# Designing a helical minibinder against a CheW-like domain

The target is a CheW-like domain-containing protein from Chloroflexota. Its binding site spans a proline-rich loop (Thr28 to Pro35), strands carrying Ile40, Ser42, Ile47, Pro49 and Asp79, and a C-terminal helix bearing Val136 and Arg137.

Target sequence: MLLISMGGEAYALPSSSVREVIRYREFTPVPGAPPILPGILSQRGLILPIVNAYPLLGLAAPPVSRATRLVIIAHRDVDLALLVEAVHDLAAIDLDTIEPLPVALDPARARFLRGLVHTGEQLIPLLDLDELIASVRA

The starting design, a 72-residue minibinder, meets this site through helices 1 and 3.

Starting sequence: DDEEEIFKKILKIFFEVIKKHPKDSAEEVLKLFIDRLSKKGIYLKKTNKSNIKFIFEVLISYAEKELKKEEQ

This is the structural model for those sequences.
Amino acid sequence: MLLISMGGEAYALPSSSVREVIRYREFTPVPGAPPILPGILSQRGLILPIVNAYPLLGLAAPPVSRATRLVIIAHRDVDLALLVEAVHDLAAIDLDTIEPLPVALDPARARFLRGLVHTGEQLIPLLDLDELIASVRA
Amino acid sequence: DDEEEIFKKILKIFFEVIKKHPKDSAEEVLKLFIDRLSKKGIYLKKTNKSNIKFIFEVLISYAEKELKKEEQ
């Protein structure tokens, strides 16, 4: 599992979907694109859509900082660069033990989460890449 | 770099296709766009074809939504 921050909160990504993590850099804007797809960049010969998931999660995007990262994700037949506030750690997590989300969680955010996973004594929400990509398409 | 410059060329072609086909469906526009790329000799790796298709599907879907908002 890769641990990231968005909106000051921790999230987990399946590390099997992560190709690499790079520092934020200027990208090629795409005219007329929705806020969730601000531009593209080229990495290792791949043209990658940049995905800003902050609006999808109901979060305000922070200003770019020295901690800002782009997480290069390969999921299904799509490669994309996920914009995150920070990348923290690569943790060994047992995906067979995904716990249900709290009932009180905002349904709009819950849509993009598969459940909770353990990292040590903490429970961290696991992002649902299928729902994320589907929402970008919609 | 070279891929980003190729992408800028692809964007120009995409907007030319939209301009010439203002009433065609999203699927028809994508088909014409991909055909036009091939005719211009723009060759993409298999993985970049998927990524390019994804990007332009998003663009067309968003443009359709924005047009519906203006009609209201």
């Amino acid at each position: 599992m890769l641990l990231i921050s968005m909106g000051g909160e921790a999230y987990a990504l399946p590390s099997s979907s992560v190709r690499e993590v790079i520092r934020y850099r200027e990208f090629t804007p795409v005219p007329g694109a929705p806020p969730i797809l601000p531009g593209i960049l080229s990495q290792r010969g791949l043209i990658l859509p940049i995905v800003n998931a902050y609006p999808l999660l109901g979060l305000a995007a922070p200003p770019v900082s020295r901690a800002t990262r782009l997480v290069i994700i390969a999921h299904r037949d799509v490669d994309l660069a996920l914009l995150v506030e920070a990348v923290h750690d690569l943790a060994a997590i047992d995906l067979d033990t995904i716990e249900p989300l709290p009932v009180a969680l905002d349904p709009a955010r819950a849509r993009f989460l598969r459940g909770l996973v353990h990292t040590g004594e903490q429970l961290i929400p696991l992002l649902d890449l299928d729902e994320l990509i589907a929402s970008v398409r919609a | 770099d070279d891929e980003e410059e190729i992408f800028k060329k692809i964007l120009k072609i995409f907007f030319e296709v939209i301009k010439k086909h203002p009433k065609d469906s999203a699927e028809e526009v994508l088909k014409l766009f991909i055909d036009r790329l091939s005719k211009k000799g723009i060759y993409l790796k298999k993985t970049n074809k998927s990524n390019i298709k994804f990007i332009f599907e998003v663009l067309i879907s968003y443009a359709e939504k924005e047009l519906k908002k203006e009609e209201q």

All structures and outcomes here are computational predictions, and none has been confirmed by experiment. Each mutant is made from the running best and compared with it, and swaps always refer to the binder.

## The face of helix 3

The first mutant, I55T, alters an isoleucine that rests on the target's Ile40 and Pro49. It underperforms in silico. The threonine hydrogen-bonds to the target's Ile47 backbone, but it leaves Ile40 and the pose shifts, suggesting that a polar bond is a poor exchange for nonpolar bulk here.

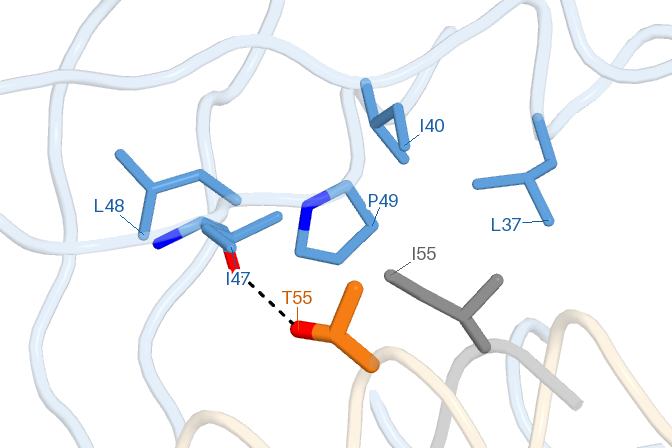
I55T near the target's Ile40, Ile47 and Pro49, with the old side chain gray, the new one orange and target residues blue. Here and below, any dashes link polar atoms that lie close in one sampled model; only those that persist from model to model count as bonds in the text.

D1S and E57R together replace an aspartate that grazes the target's Ser42 and a glutamate salt-bridged to its Arg137. The pair is predicted to be severely damaging, and no reliable pose emerges. Turning a salt bridge into facing positive charges is the likely cause, although neither swap is tested alone.

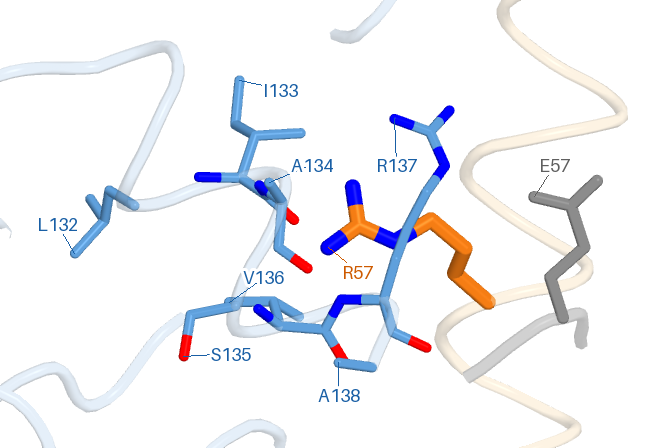
E57R, laid onto the earlier design's pose, beside the target's Val136 and Arg137.

## Helix 1 and its neighbors

F7I is paired with K65W. The binder's Phe7 lies against the target's Val30, Ile40 and Ile47, while Lys65 hydrogen-bonds to the target's Ala138 backbone. The mutant underperforms in silico. Ile7 settles on the target's Thr28, Ile40 and Leu41, and Trp65 finds no lasting partner; either change could be responsible.

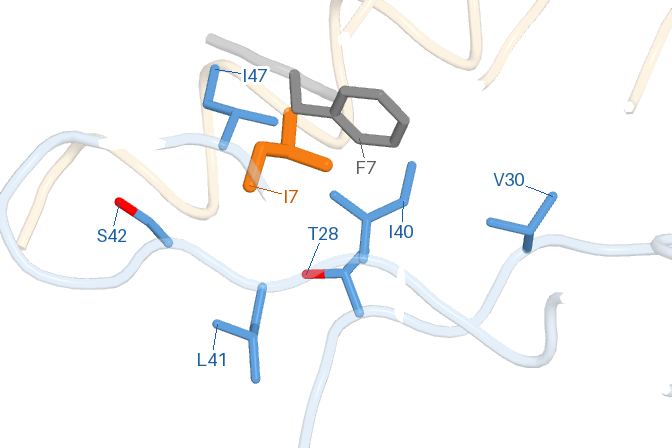
F7I among the target's Thr28, Val30, Ile40 and Ile47.

D1E, E4K and K8E rearrange the N-terminal charges. Asp1 skims the target's Ser42, Lys8 touches its Thr28, and Glu4 salt-bridges to its Arg25 while contacting Leu41 and Ser42. The combination is predicted to be damaging. Neither new glutamate holds a contact and Lys4 only brushes Thr28, so the lost charge pairing may contribute.

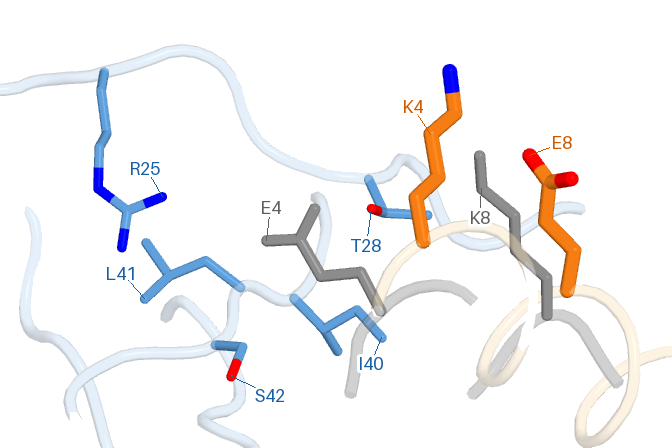
E4K and K8E near the target's Arg25, Thr28 and Ser42.

L11A and L59S shrink two leucines: Leu11 is at the edge of the target's Val30 and Pro31, and Leu59 sits on its Val30 and Ala33. They are predicted to be tolerated, with no real change, and the starting design stays in place. Both new residues make only faint contact, but the binder's Phe7 and Ile10 gain packing on the target's strands, which may compensate.

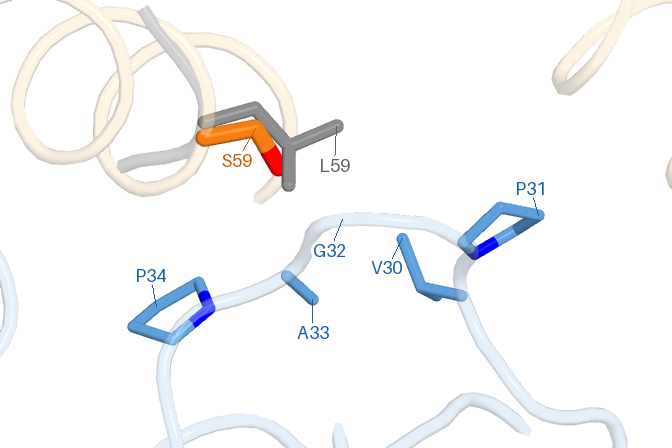
L59S beside the target's Val30 and Ala33.

F7I alone again replaces the ring that covers the target's Val30, Ile40 and Ile47. This mutant outperforms the start in silico and becomes the running best. Ile7 fits against the target's Thr28, Ile40, Leu41 and Ser42, and the binder's Glu3 now hydrogen-bonds to Ser42. The smaller, branched side chain seems to suit this strand, and the comparison implicates K65W in the earlier pair's decline.

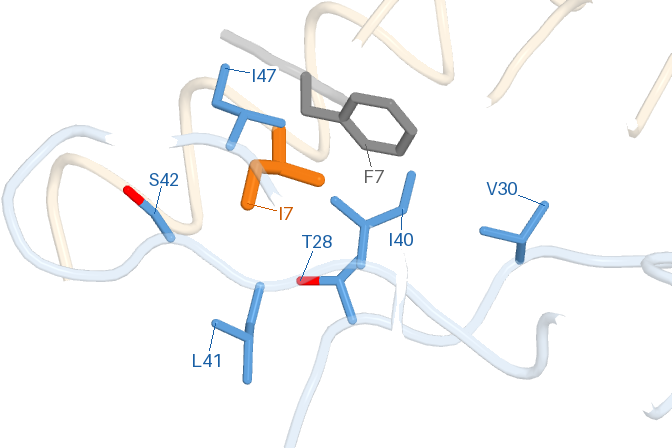
F7I with the target's Thr28, Ile40, Leu41 and Ser42.

## The proline-rich loop and the acidic edge

Y62V removes a ring that lies on the target's Ala33 and Pro34. The swap is predicted to be damaging. Valine retains only Pro34, probably because it lacks the broad, flat surface that stacks well against prolines.

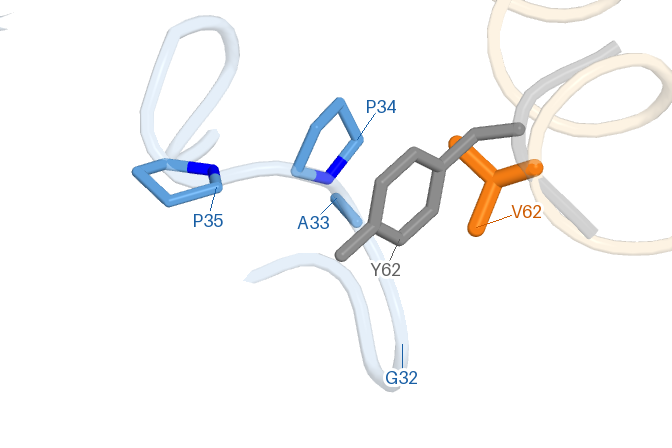
Y62V beside the target's Ala33, Pro34 and Pro35.

The next mutant combines L11E, Y62T and K65M. In the running best, Leu11 contacts the target's Val30 and Ile40, Tyr62 its Ala33 and Pro34, and Lys65 its Ala138 backbone. The trio underperforms in silico. Glu11 and Met65 make only glancing contacts, Thr62 keeps just Pro34, and the binder's Ile7 loses much of its packing. A charge beside a nonpolar patch is one plausible liability among several.

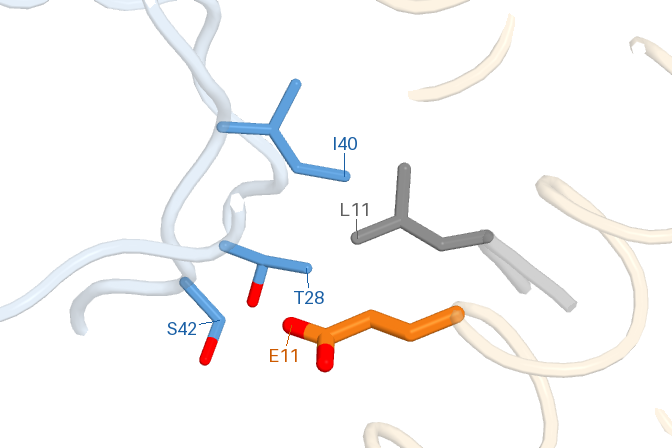
L11E, with the old binder laid onto the new pose, near the target's Thr28, Ile40 and Ser42.

S50R and N51Q lengthen two polar residues. Ser50 hydrogen-bonds to the target's Asp77 backbone, and Asn51 to its Ile47 backbone and Asp79. The predicted effect is neutral, and neither swap is retained. Arg50 and Gln51 largely reproduce the old backbone bonds without adding a salt bridge, which may explain the tie.

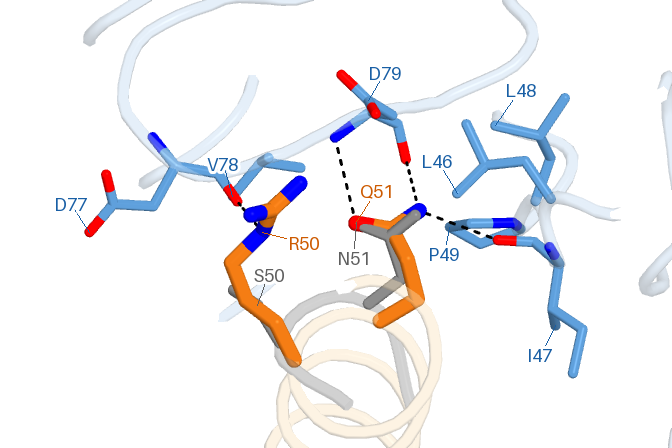
S50R and N51Q facing the target's Ile47, Asp77 and Asp79.

L11V, L59F and Y62F all face the target's loop, where Leu11 meets Val30 (as well as Ile40), Leu59 meets Val30 and Ala33, and Tyr62 meets Ala33 and Pro34. The set is predicted to be advantageous, and all three swaps enter the running best. Phe59 adds the target's Gly32 and Phe62 adds Pro35, while Val11 makes only light contact. The binder's Phe15 and Phe56 also reach the target's Val30 and Ile40, respectively. Wider aromatic coverage probably helps, though no single swap can be credited.

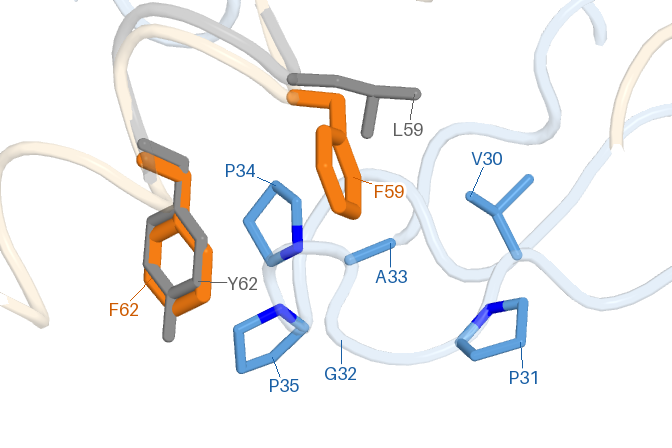
L59F and Y62F along the target's loop from Val30 to Pro35.

## The center and rims of the interface

N48K, F54M and F56L change the first half of helix 3. Asn48 hydrogen-bonds to the target's backbone at Gly45 and Ile47, Phe54 nestles among its Pro49, Val78, Val136 and Arg137, and Phe56 touches its Ile40. The mutant underperforms drastically in silico, with no dependable pose. Losing the amide or either ring could account for this.

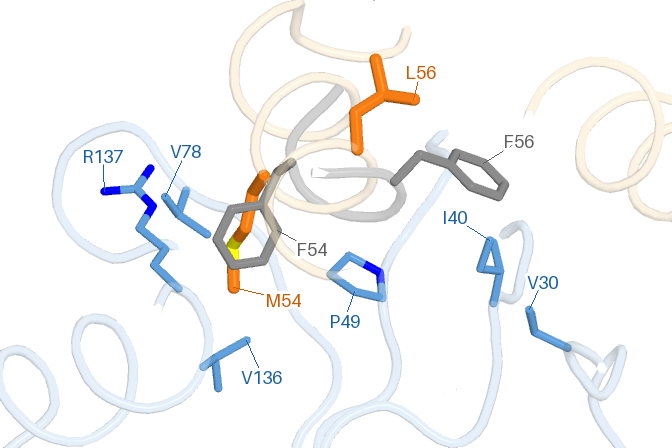
F54M and F56L with the target's Ile40, Pro49, Val78 and Val136.

T47A and S61K alter a threonine just within reach of the target's Leu46 and Asp79, and a serine skirting its Arg137 and Ala138. Both are predicted to be tolerated as a pair, but bring no gain and are dropped. Ala47 and Lys61 remain marginal, as expected at a rim.

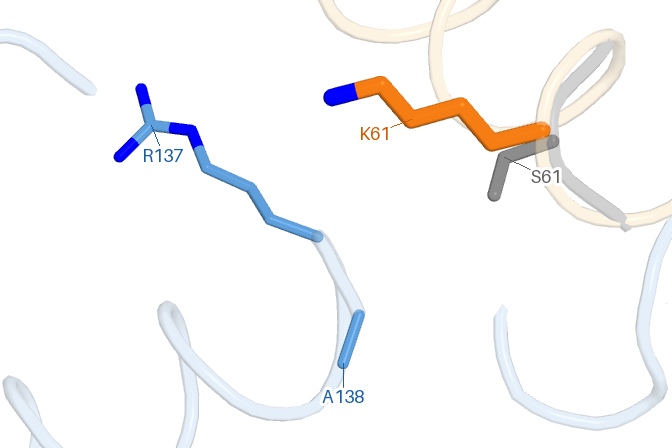
S61K near the target's Arg137 and Ala138.

E3A, which removes a hydrogen bond to the target's Ser42, is combined with S61R at that same rim. The mutant performs on a par with the running best in silico and is not kept. Ala3 only grazes Ser42, and Arg61 only grazes the target's Arg137, so the Glu3 bond appears dispensable.

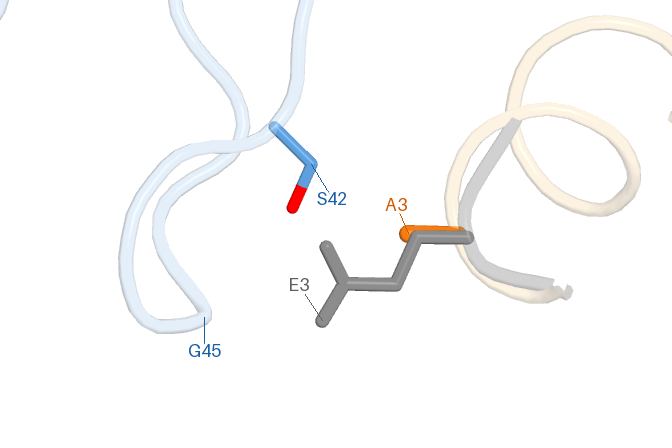
E3A near the target's Ser42 and Gly45.

F59H and F62A replace the rings that span the target's Val30, Gly32 and Ala33, and its Ala33 to Pro35, respectively. The pair is predicted to be highly damaging. His59 loses Val30, Ala62 keeps only Pro34, and the binder's Phe15 and Phe56 lose their contacts. Uncovering the loop is the probable cause, in keeping with Y62V.

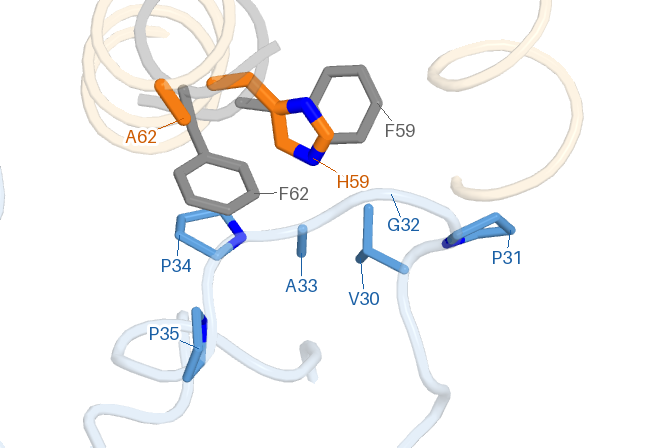
F59H and F62A against the target's loop from Val30 to Pro35.

## The hydrophobic core and its flanks

F54Y, I55W and V58M enlarge three central residues. Phe54 contacts the target's Pro49, Val78, Val136 and Arg137, Ile55 its Ile40 and Pro49, and Val58 its Leu37 and Val136. This mutant underperforms by a wide margin in silico and yields no credible pose. The added bulk may overfill a close-fitting surface, but the individual effects cannot be separated.

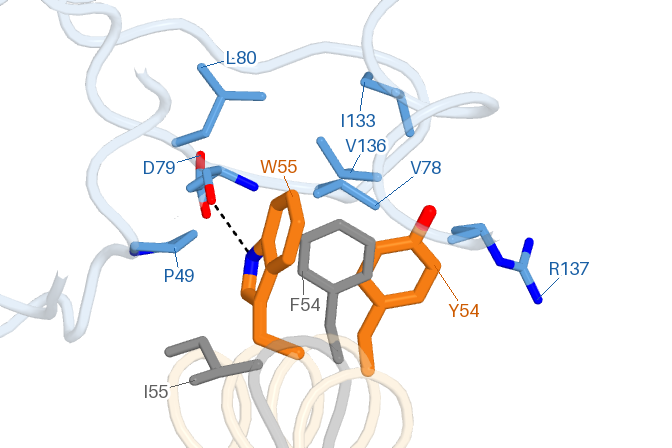
F54Y and I55W near the target's Pro49, Val78 and Val136.

V58A trims the valine that bridges the target's Leu37 and Val136. The prediction marks it as damaging. Alanine still touches Val136 but no longer reaches Leu37, presumably leaving a small cavity.

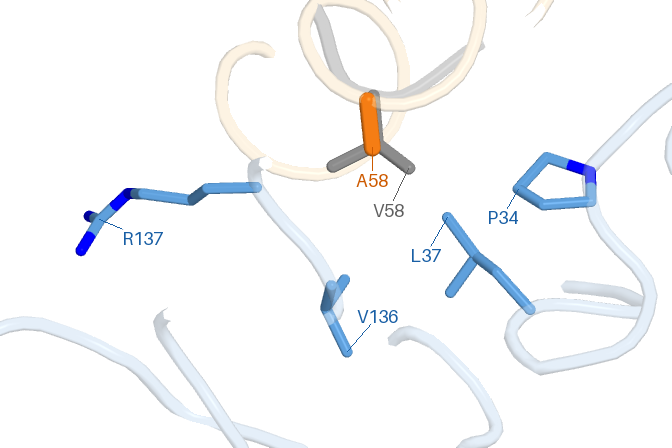
V58A beside the target's Leu37 and Val136.

V11I and S50R extend a valine that lightly contacts the target's Thr28, Val30, Pro31 and Ile40, and a serine that now has no stable partner. The pair outperforms the running best in silico and is carried forward. Ile11 packs against Val30 and Ile40, while Arg50 forms salt bridges with the target's Asp77 and Asp79. Either may help; those bridges were absent when S50R accompanied N51Q, so arginine's value may depend on its surroundings.

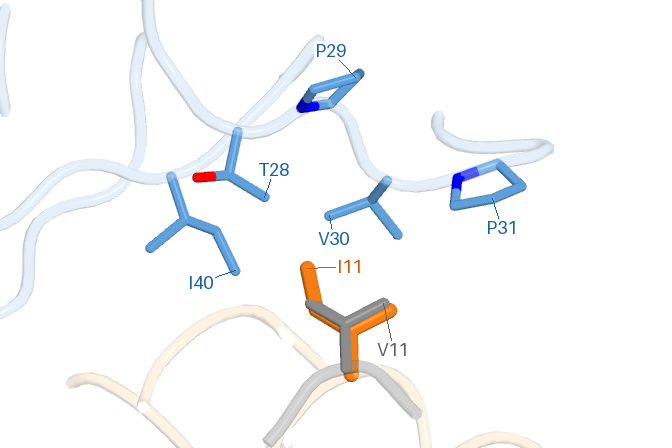
V11I with the target's Val30, Pro31 and Ile40.

V58P and K65R replace the valine on the target's Leu37 and Val136 and the lysine bonded to its Ala138 backbone. Together they are predicted to be strongly damaging. Pro58 scarcely reaches its partners, Arg65 has no persistent contact, and the binder's Phe59 and Phe62 lose part of the loop. Proline lacks a backbone NH and may distort helix 3, although K65R could share the blame.

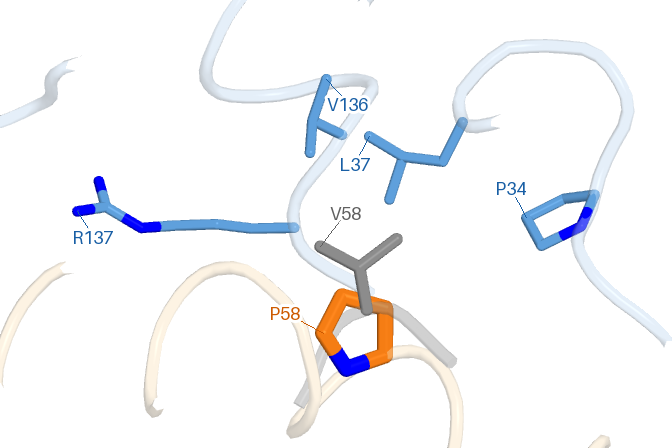
V58P near the target's Leu37 and Val136.

## What the target asks of a binder

The overall best design carries F7I, L11I, S50R, L59F and Y62F. It far outperforms the start in silico, and its interface is predicted with confidence.

Final sequence: DDEEEIIKKIIKIFFEVIKKHPKDSAEEVLKLFIDRLSKKGIYLKKTNKRNIKFIFEVFISFAEKELKKEEQ

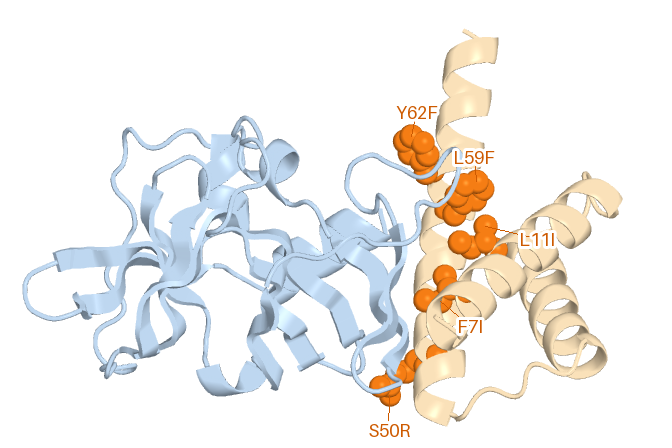
The final complex, with the target pale blue, the binder pale orange and side chains that differ from the start as orange spheres.

The predictions favor a closely fitted nonpolar core on helix 3: Phe54 at the target's Pro49, Val78 and Val136, Ile55 at its Ile40 and Pro49, and Val58 at its Leu37. The proline-rich loop is best served by an aromatic ring at binder position 62, with Phe59 a plausible but less certain contributor. On helix 1, isoleucine is favored over phenylalanine at position 7 and also fits position 11.

Around this core, the favored design keeps the binder's Asn48, Asn51 and Lys65 for hydrogen bonds to the target backbone, and places Arg50 opposite the target's Asp77 and Asp79. Binder positions 3, 47 and 61 appear permissive.

The predictions argue against shrinking residues 55, 58 or 62, and against tryptophan at 65. On the weaker evidence of combined swaps, they also discourage enlarging the core, placing proline within helix 3, adding charge at position 11, and reversing the charge of Glu4 or Glu57, which pair with target arginines in the starting design.